# Nanobody mutations against an archaeal PadR family regulator

Target, a PadR family transcriptional regulator from Candidatus Woesearchaeota archaeon (possibly one domain): MNPVFDYINKMREDCNMKGFLEFQVLSMIGKRDMCGSEIRVEIGKRKGCIPSPGTVYPVLKDLNEKGLIKETKTSGKEKKYSITQKGRKELLRNKRIFLTMFKEIVS

Starting nanobody: QVQLVESGGGLVQPRGSLRLSCAASGFTDDILFMSWYRQAPGKEREMVSTILIELGIPNYSDSVKGRFTISRDNAKNTVYLHMNSLKPEDTAVYYCNALAPSGFPWGQGTQVTVSS

In silico complex, binder last:
């Protein structure tokens, strides 16, 4: 069995995307401002199952407390989040960590 | 978001060659891997090759290693699968897939048929 294939398939198959949810959420918000319900729907489109609020909202709270995302002043009732400069640096760091892990898997 | 369009499938004789293309359009900046999967009738879809886009590092299943070559053209956002020494067992619909933190889009597939 190819360990690279196993790693990729596990990333694709994880409905809650354990271990990578923070990376996914930060990446989505980096592309556009989003709220928790939009993030849940977007994740669910890929896997056909929508992660619960108990899965996504703690990640948003943690990212916000770390200063990686911030609440925006939009007209909606649900909080929207935008990525901060610190968040963009963290996104780049996450990509670099991923690349390092991939190199270790194949060596 | 990201759209993938496969091309290059067709009917080929055993021991023949074929080149598949997968053109990616839309927001491609967060793509980590581009992969080729295949699905033969009555079988599950299986990954046959993948390439780490940023570094161009390929990987292959044992069943195609030495016969297939995956490559990329980042300027065109296109990935190729050059298939040599084709066997009837390679007959399948071939699908392109992108893996990114934001999503896992699939192409519509291209049929490859190897007949004697």
């Amino acid at each position: 069995m190819n360990p690279v294939f196993d790693y990729i398939n596990k990333m694709r198959e994880d409905c809650n995307m354990k271990g990578f949810l923070e990376f996914q959420v930060l990446s989505m918000i980096g592309k556009r401002d989003m709220c928790g319900s939009e993030i849940r729907v977007e994740i669910g489109k890929r896997k056909g199952c929508i992660p619960s609020p108990g899965t996504v909202y703690p990640v948003l709270k943690d990212l916000n407390e770390k200063g990686l995302i911030k609440e925006t002043k939009t007209s909606g009732k649900e909080k929207k989040y935008s990525i901060t400069q610190k968040g963009r640096k963290e996104l780049l760091r996450n990509k670099r960590i991923f690349l390092t892990m991939f190199k270790e898997i194949v060596s | 978001q990201v759209q993938l369009v496969e091309s290059g499938g067709g009917l080929v004789q055993p021991r023949g060659s074929l080149r598949l293309s997968c053109a990616a359009s839309g927001f491609t900046d967060d793509i980590l891997f581009m992969s080729w999967y295949r699905q033969a009738p009555g079988k599950e879809r299986e990954m046959v090759s993948t390439i780490l886009i940023e570094l161009g590092i390929p990987n292959y299943s044992d069943s195609v290693k030495g016969r297939f070559t995956i490559s990329r053209d980042n300027a065109k956002n296109t990935v190729y699968l050059h298939m040599n020494s084709l066997k009837p067992e390679d007959t399948a619909v071939y699908y392109c897939n992108a893996l990114a933190p934001s999503g896992f889009p699939w192409g519509q597939g291209t049929q490859v048929t190897v007949s004697s």

The target site is almost entirely helical. It combines hydrophobic side chains (Phe5, Ile8, Met11, Phe20, Phe23, Phe102) with basic ones (Arg12, Lys31, Arg46, Lys47, Lys95).

Every structure and binding outcome here comes from prediction, with nothing measured. Numbering is sequential along each chain, not by an antibody scheme. All mutations are in the nanobody, and each mutant is built on and compared with the incumbent, the best design so far.

## Phe27 to Gln, Asp29 to Leu, Ser102 to Leu

In CDR1, Phe27 grazes target Lys31 and Asp29 grazes target Lys95, while Ser102 in CDR3 hydrogen-bonds to that same Lys31. Predicted binding is stronger, and this mutant becomes the incumbent.

Gln27 makes no lasting contact, and Leu29 forms a backbone hydrogen bond with target Lys95. Leu102 covers target Ser27, Met28 and Lys31, with a backbone hydrogen bond to Arg46. Burying more nonpolar surface may help, though the mutations share the credit.

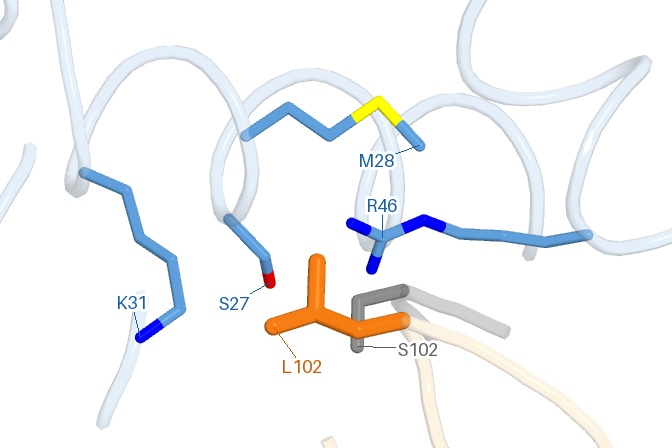
Ser102 to Leu by target Ser27, Met28, Lys31 and Arg46, with the old side chain gray, the new one orange and the target blue. Each close-up shows one of several predicted models, with close polar atoms joined by dashes; the text follows the consensus of the predictions, so the two can differ.

## Leu29 to Ile, Leu52 to Ile, Leu99 to Arg

Leu29 bonds to target Lys95, and Leu52 in CDR2 rests on target Leu99 and Phe102. The nanobody's own Leu99, in CDR3, meets target Ile8, Met11 and Phe20. Predicted affinity falls sharply.

No reliable complex emerges. A positive charge in a greasy patch near target Arg12 is the likeliest culprit.

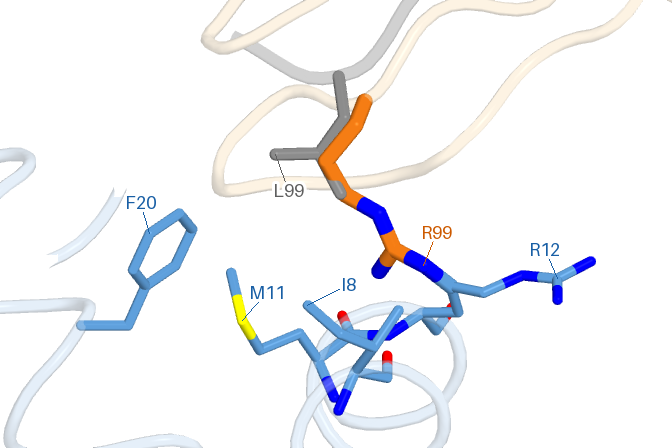
Leu99 to Arg by target Ile8, Met11, Arg12 and Phe20.

## Leu102 to Ile

Leu102 lies across target Ser27, Met28 and Lys31. This swap is expected to hurt.

Isoleucine keeps target Ser27 and Met28 but loses Lys31 and the backbone bond to Arg46. Branching closer to the backbone probably fits this spot less well.

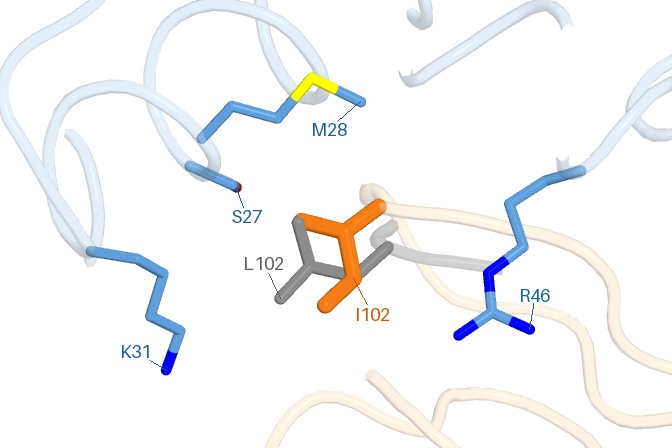
Leu102 to Ile by target Ser27, Met28, Lys31 and Arg46.

## Ala100 to Ser

Ala100 in CDR3 only brushes target Phe20. The modelled interaction gets stronger, and Ser100 is carried forward.

Serine is just as peripheral, but nanobody Leu32 shifts from target Phe23 to Phe102, and nanobody Phe33 reaches target Val106. The benefit may be indirect, through loop shape.

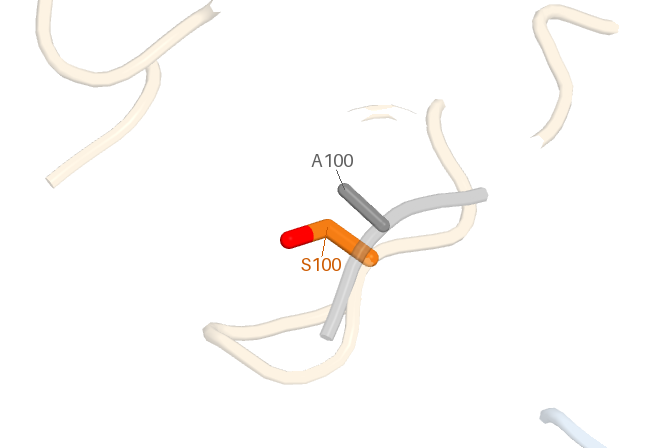
Ala100 to Ser, with no target residue near enough to draw.

## Asp30 to Ser, Phe33 to Leu, Leu102 to Asn

Asp30 forms a salt bridge with target Lys31, which Leu102 also touches. Phe33 sits on target Ile8, Phe102 and Val106. Together these mutations are predicted to impair binding severely.

The model finds no convincing placement. Losing a charge pair, an aromatic ring and a nonpolar contact at once may be too much.

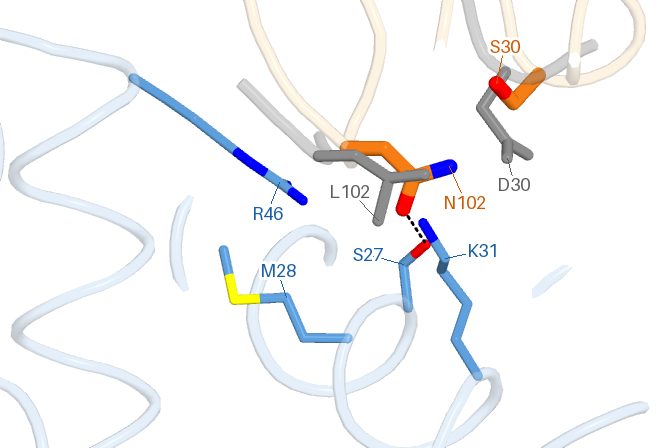
Leu102 to Asn and Asp30 to Ser by target Ser27, Met28, Lys31 and Arg46.

## Gln27 to Phe

Gln27 skims target Lys31, and this mutation restores the starting residue. Predicted binding is much weaker.

Phenylalanine also hardly meets the target, yet nanobody Leu32 loses target Phe102 and nanobody Phe33 loses target Val106. Position 27 may influence how CDR1 sits.

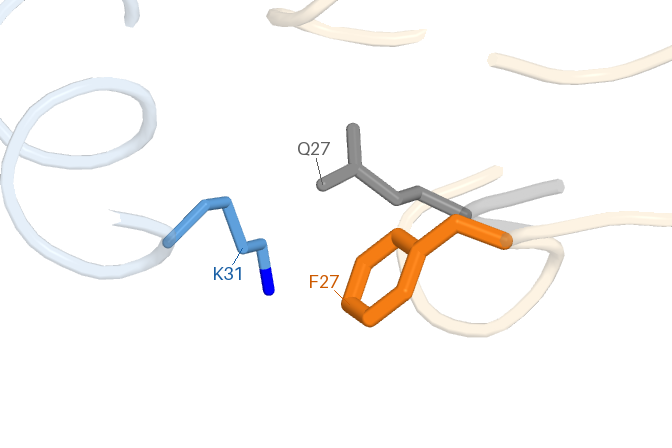
Gln27 to Phe by target Lys31.

## Leu32 to Val, Pro101 to Phe, Phe104 to His

Leu32 touches target Phe102, and Pro101 fits against target Phe23, Gln24 and Ser27. Phe104 spans target Met11, Arg12, Phe20, Arg46 and Lys47. The modelled interaction gets far weaker.

No dependable pose results. Replacing a compact, rigid proline with a large ring could disrupt CDR3, though the other mutations may contribute.

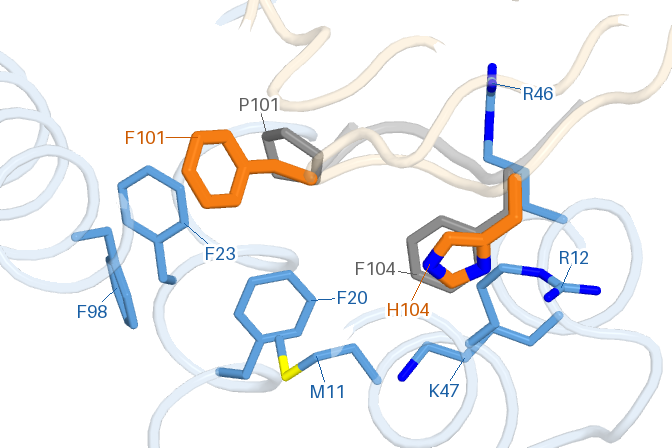
Pro101 to Phe and Phe104 to His by target Arg12, Phe20, Phe23 and Arg46.

## Leu102 to Tyr

Leu102 still covers target Ser27, Met28 and Lys31. Tyrosine here is expected to hurt badly.

The mutant cannot be placed with confidence. A long, flat ring may match this helix surface less well than leucine does.

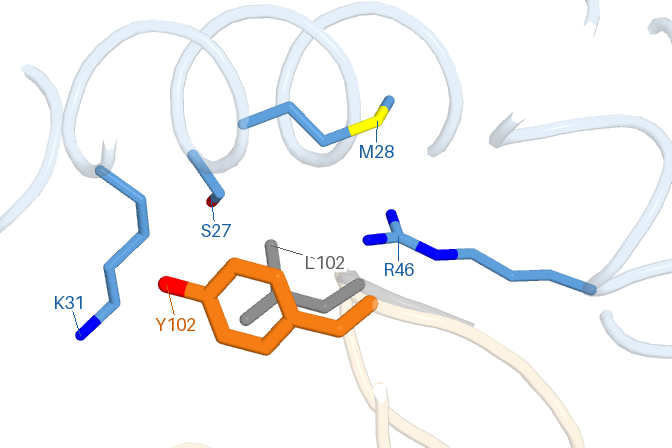
Leu102 to Tyr by target Ser27, Met28, Lys31 and Arg46.

## Phe33 to Trp, Ile57 to Trp, Phe104 to Trp

Phe33 and Ile57 both contact target Val106, while Phe104 lies among target Met11, Arg12 and Phe20. There is a steep fall in predicted affinity.

The binding mode becomes uncertain, possibly because the added bulk crowds the interface.

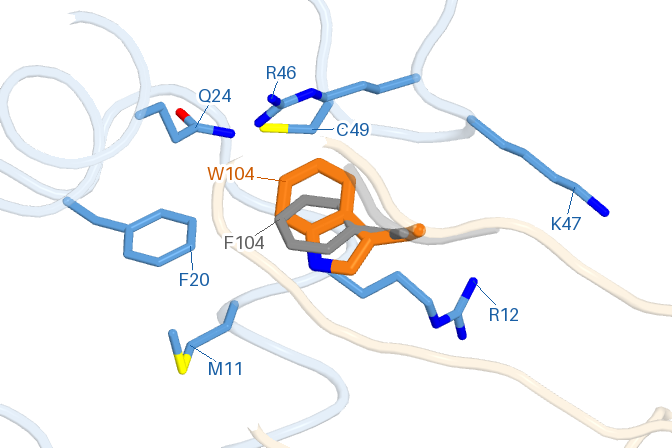
Phe104 to Trp by target Met11, Arg12, Phe20 and Arg46.

## Leu32 to Val, Pro101 to Phe, Phe104 to Leu

Leu32 meets target Phe102, Pro101 meets target Phe23, and Phe104 meets target Phe20. Predicted binding is far weaker.

Again there is no trustworthy complex. Leucine at 104 fares like histidine, which casts suspicion on the shared Val32 and Phe101.

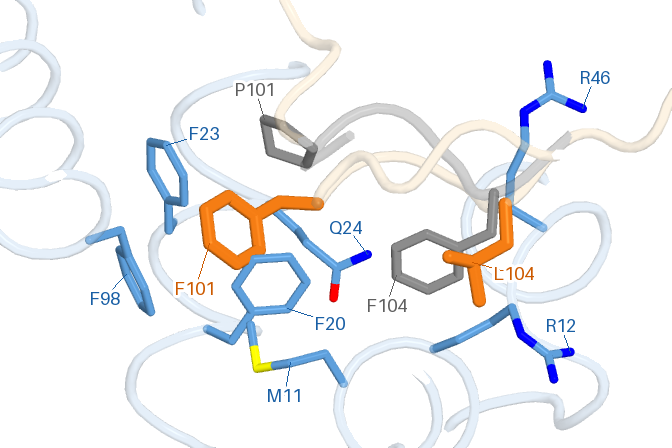
Pro101 to Phe and Phe104 to Leu, overlaid on the earlier pose, by target Arg12, Phe20 and Phe23.

## Ser35 to Gly, Thr50 to Ser, Asn97 to Gly

Ser35 has no persistent target contact, Thr50 leans on target Phe5 and Ile8, and Asn97 grazes target Arg12. The combination is predicted to impair binding greatly.

No clear pose survives. Serine removes a packing methyl group, and the glycines may loosen the strands beneath the loops.

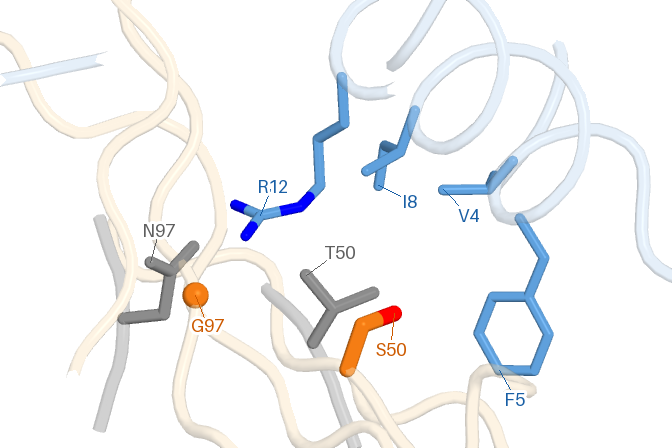
Thr50 to Ser and Asn97 to Gly by target Val4, Phe5, Ile8 and Arg12.

## Leu52 to Ala, Phe104 to Ile

Leu52 presses on target Phe102, and Phe104 stretches from target Met11 and Phe20 to Arg12, Arg46 and Lys47. Predicted affinity rises substantially, making this the incumbent.

Ala52 still touches target Phe102, while Ile104 keeps only target Arg12 and Lys47. In CDR1, Phe33 gains target Tyr7, and Leu29 and Leu32 engage target Lys95. Smaller side chains may let the nanobody settle into a better fit.

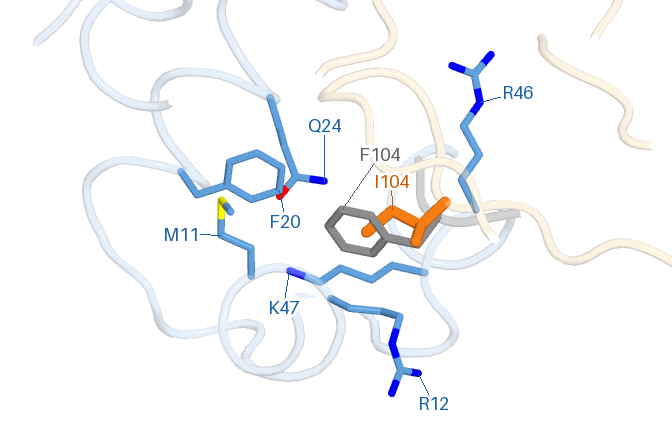
Phe104 to Ile by target Met11, Arg12, Phe20, Arg46 and Lys47.

## Leu32 to Glu, Pro101 to Asn

Leu32 now lies against target Phe23 and Lys95, and Pro101 also touches that Phe23. The modelled interaction gets much weaker.

No credible pose is found. Glutamate could in principle pair with the lysine, but both mutations put polar groups against an aromatic ring, which probably costs more.

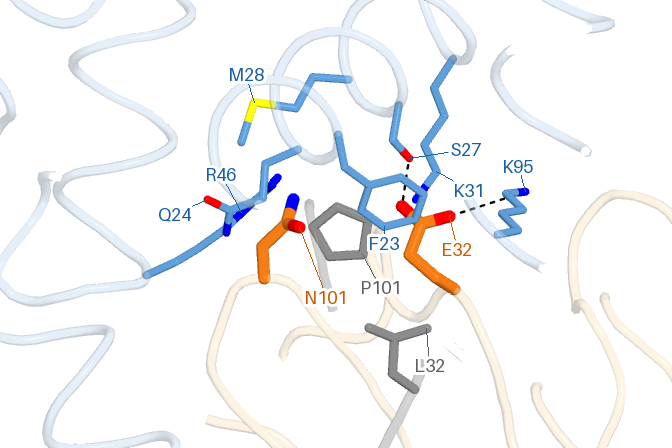
Pro101 to Asn and Leu32 to Glu by target Phe23, Gln24, Ser27 and Lys95.

## Gly103 to Pro

Gly103 in CDR3 makes glancing contact with target Arg46. Proline is expected to hurt considerably.

It does pack against target Arg46, but nanobody Gln1 loses that residue, and nanobody Phe33 and Tyr37 lose packing on target Tyr7 and Arg12. The loop may need glycine's backbone freedom.

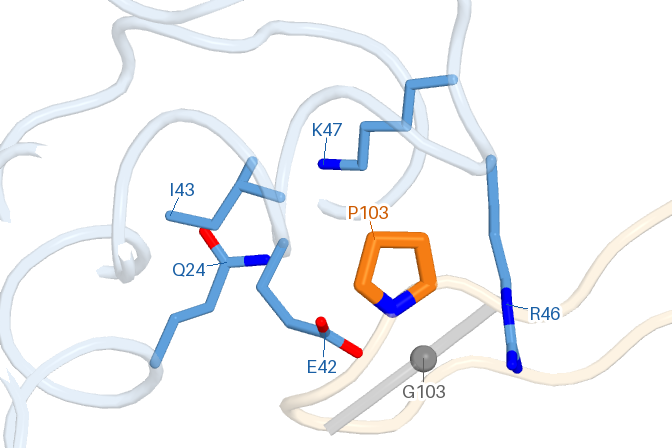
Gly103 to Pro by target Gln24, Glu42, Arg46 and Lys47.

## Leu99 to Val, Ile104 to Phe

Nanobody Leu99 contacts target Ile8, Met11, Arg12 and Phe20, and Ile104 contacts target Arg12 and Lys47. Predicted binding is about the same, so the incumbent stays.

Val99 retains only target Met11, while Phe104 spreads onto that residue and Phe20. The larger ring may make up for the shorter valine.

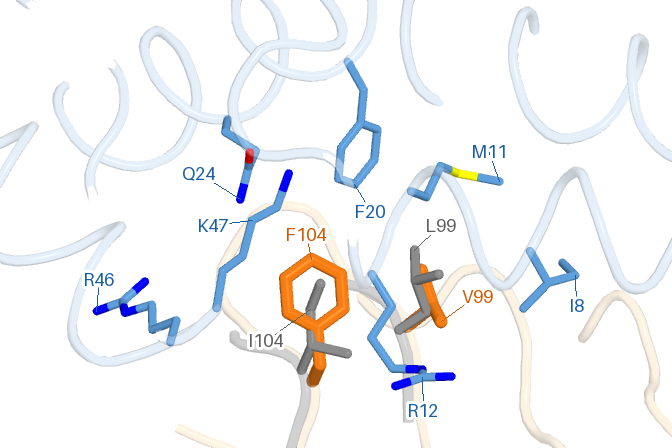
Ile104 to Phe and Leu99 to Val by target Ile8, Met11, Arg12 and Phe20.

## Leu29 to Tyr, Asp30 to Glu, Leu102 to Tyr

Leu29 has its backbone bond to target Lys95, Asp30 pairs with target Lys31, and Leu102 lies on target Ser27, Met28 and Lys31. Predicted affinity falls.

Tyr29 keeps the backbone bond, but Glu30 loses the salt bridge and Tyr102 loses target Met28. Either loss could matter. Tyr102 finds a pose this time, so it is not simply too big.

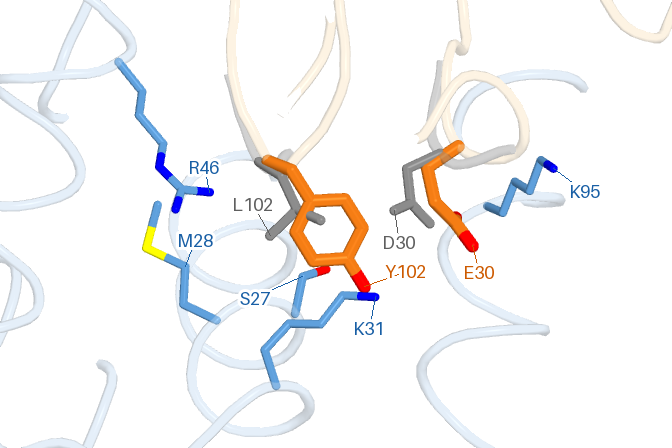
Leu102 to Tyr and Asp30 to Glu by target Met28, Lys31 and Lys95.

## Phe33 to Ile, Glu54 to Pro

Phe33 nestles among target Tyr7, Ile8, Met11, Leu99 and Phe102. Glu54 in CDR2 forms a salt bridge with target Lys95. The pair is predicted to impair binding heavily.

The complex is no longer well defined. Isoleucine may underfill the hydrophobic patch, while proline removes a charge and constrains CDR2.

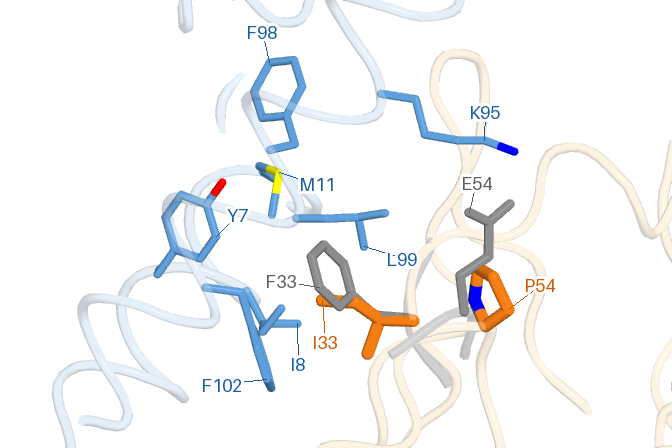
Phe33 to Ile and Glu54 to Pro, overlaid on the earlier pose, by target Tyr7, Ile8, Lys95 and Phe102.

## Leu29 to Ser, Ile104 to Phe

Leu29 hydrogen-bonds to target Lys95, and Ile104 sits by target Arg12 and Lys47. The modelled interaction is essentially unchanged, and neither mutation is kept.

Ser29 preserves the backbone bond, and Phe104 adds target Phe20 and Arg46. Restoring Phe104 again costs little, hinting that Ala52 drives the earlier gain, although it is never tested alone.

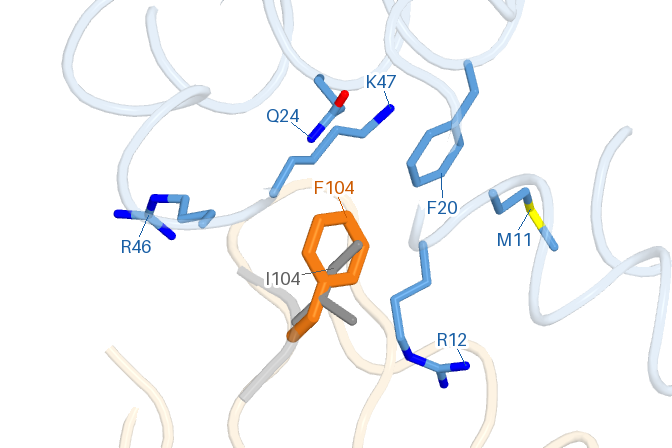
Ile104 to Phe by target Arg12, Phe20, Arg46 and Lys47.

## Gln27 to Phe, Leu99 to Phe, Ile104 to Phe

Gln27 brushes target Lys31, nanobody Leu99 lies between target Ile8 and Phe20, and Ile104 touches target Arg12 and Lys47. Predicted binding is much weaker.

Phe27 has no stable contact, Phe99 loses target Ile8, and Phe104 keeps only target Arg12. The salt bridge from nanobody Asp30 also disappears. Phe27 is a suspect, given its effect alone, and the CDR3 rings may crowd each other.

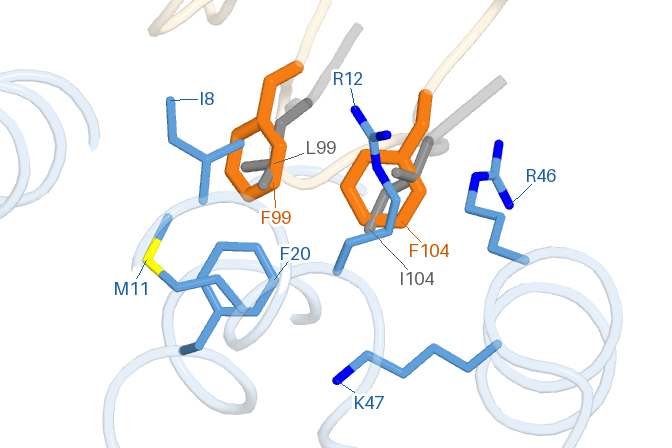
Leu99 to Phe and Ile104 to Phe by target Ile8, Met11, Arg12 and Phe20.

## Final design and target preferences

The best design carries Gln27, Leu29, Ala52, Ser100, Leu102 and Ile104. Its modelled interface is confident, and its predicted binding is far stronger than the start's.

Final sequence: QVQLVESGGGLVQPRGSLRLSCAASGQTLDILFMSWYRQAPGKEREMVSTIAIELGIPNYSDSVKGRFTISRDNAKNTVYLHMNSLKPEDTAVYYCNALSPLGIPWGQGTQVTVSS

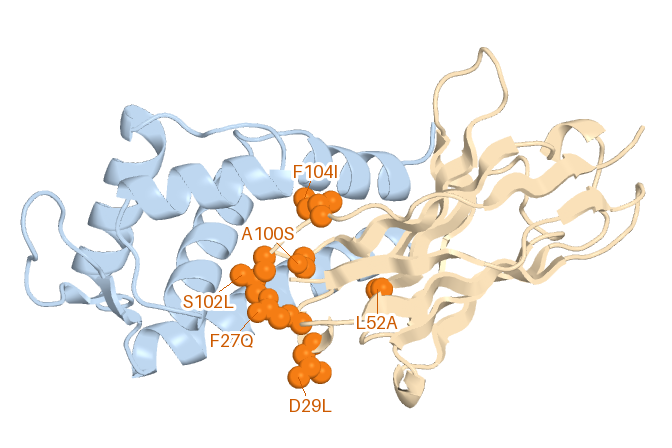
The final complex, with the target pale blue, the nanobody pale orange and side chains differing from the start as orange spheres.

The predictions favor closely fitted hydrophobic side chains across the target's helices. On the nanobody, that means Phe33 against target Tyr7, Ile8 and Phe102, Leu32 and Pro101 against target Phe23, and Leu102 against target Ser27, Met28 and Lys31. Nanobody position 99 suits an aliphatic residue, 104 accepts isoleucine or phenylalanine, and 52 appears to suit a small one.

Nanobody Asp30 and Glu54 supply acidic partners for target Lys31 and Lys95. The framework contributes too, with Tyr37 hydrogen-bonding to target Asn9 and Arg12, and Met47 covering target Phe5 and Ile8. Gln27, Ser100 and Gly103 are favored despite little direct contact.

The clearest things to avoid, according to the predictions, are phenylalanine at 27, isoleucine or tyrosine at 102, and proline at 103. Polar groups in the hydrophobic patches and added aromatic bulk at several positions also look unfavorable, though that evidence comes from combined mutations.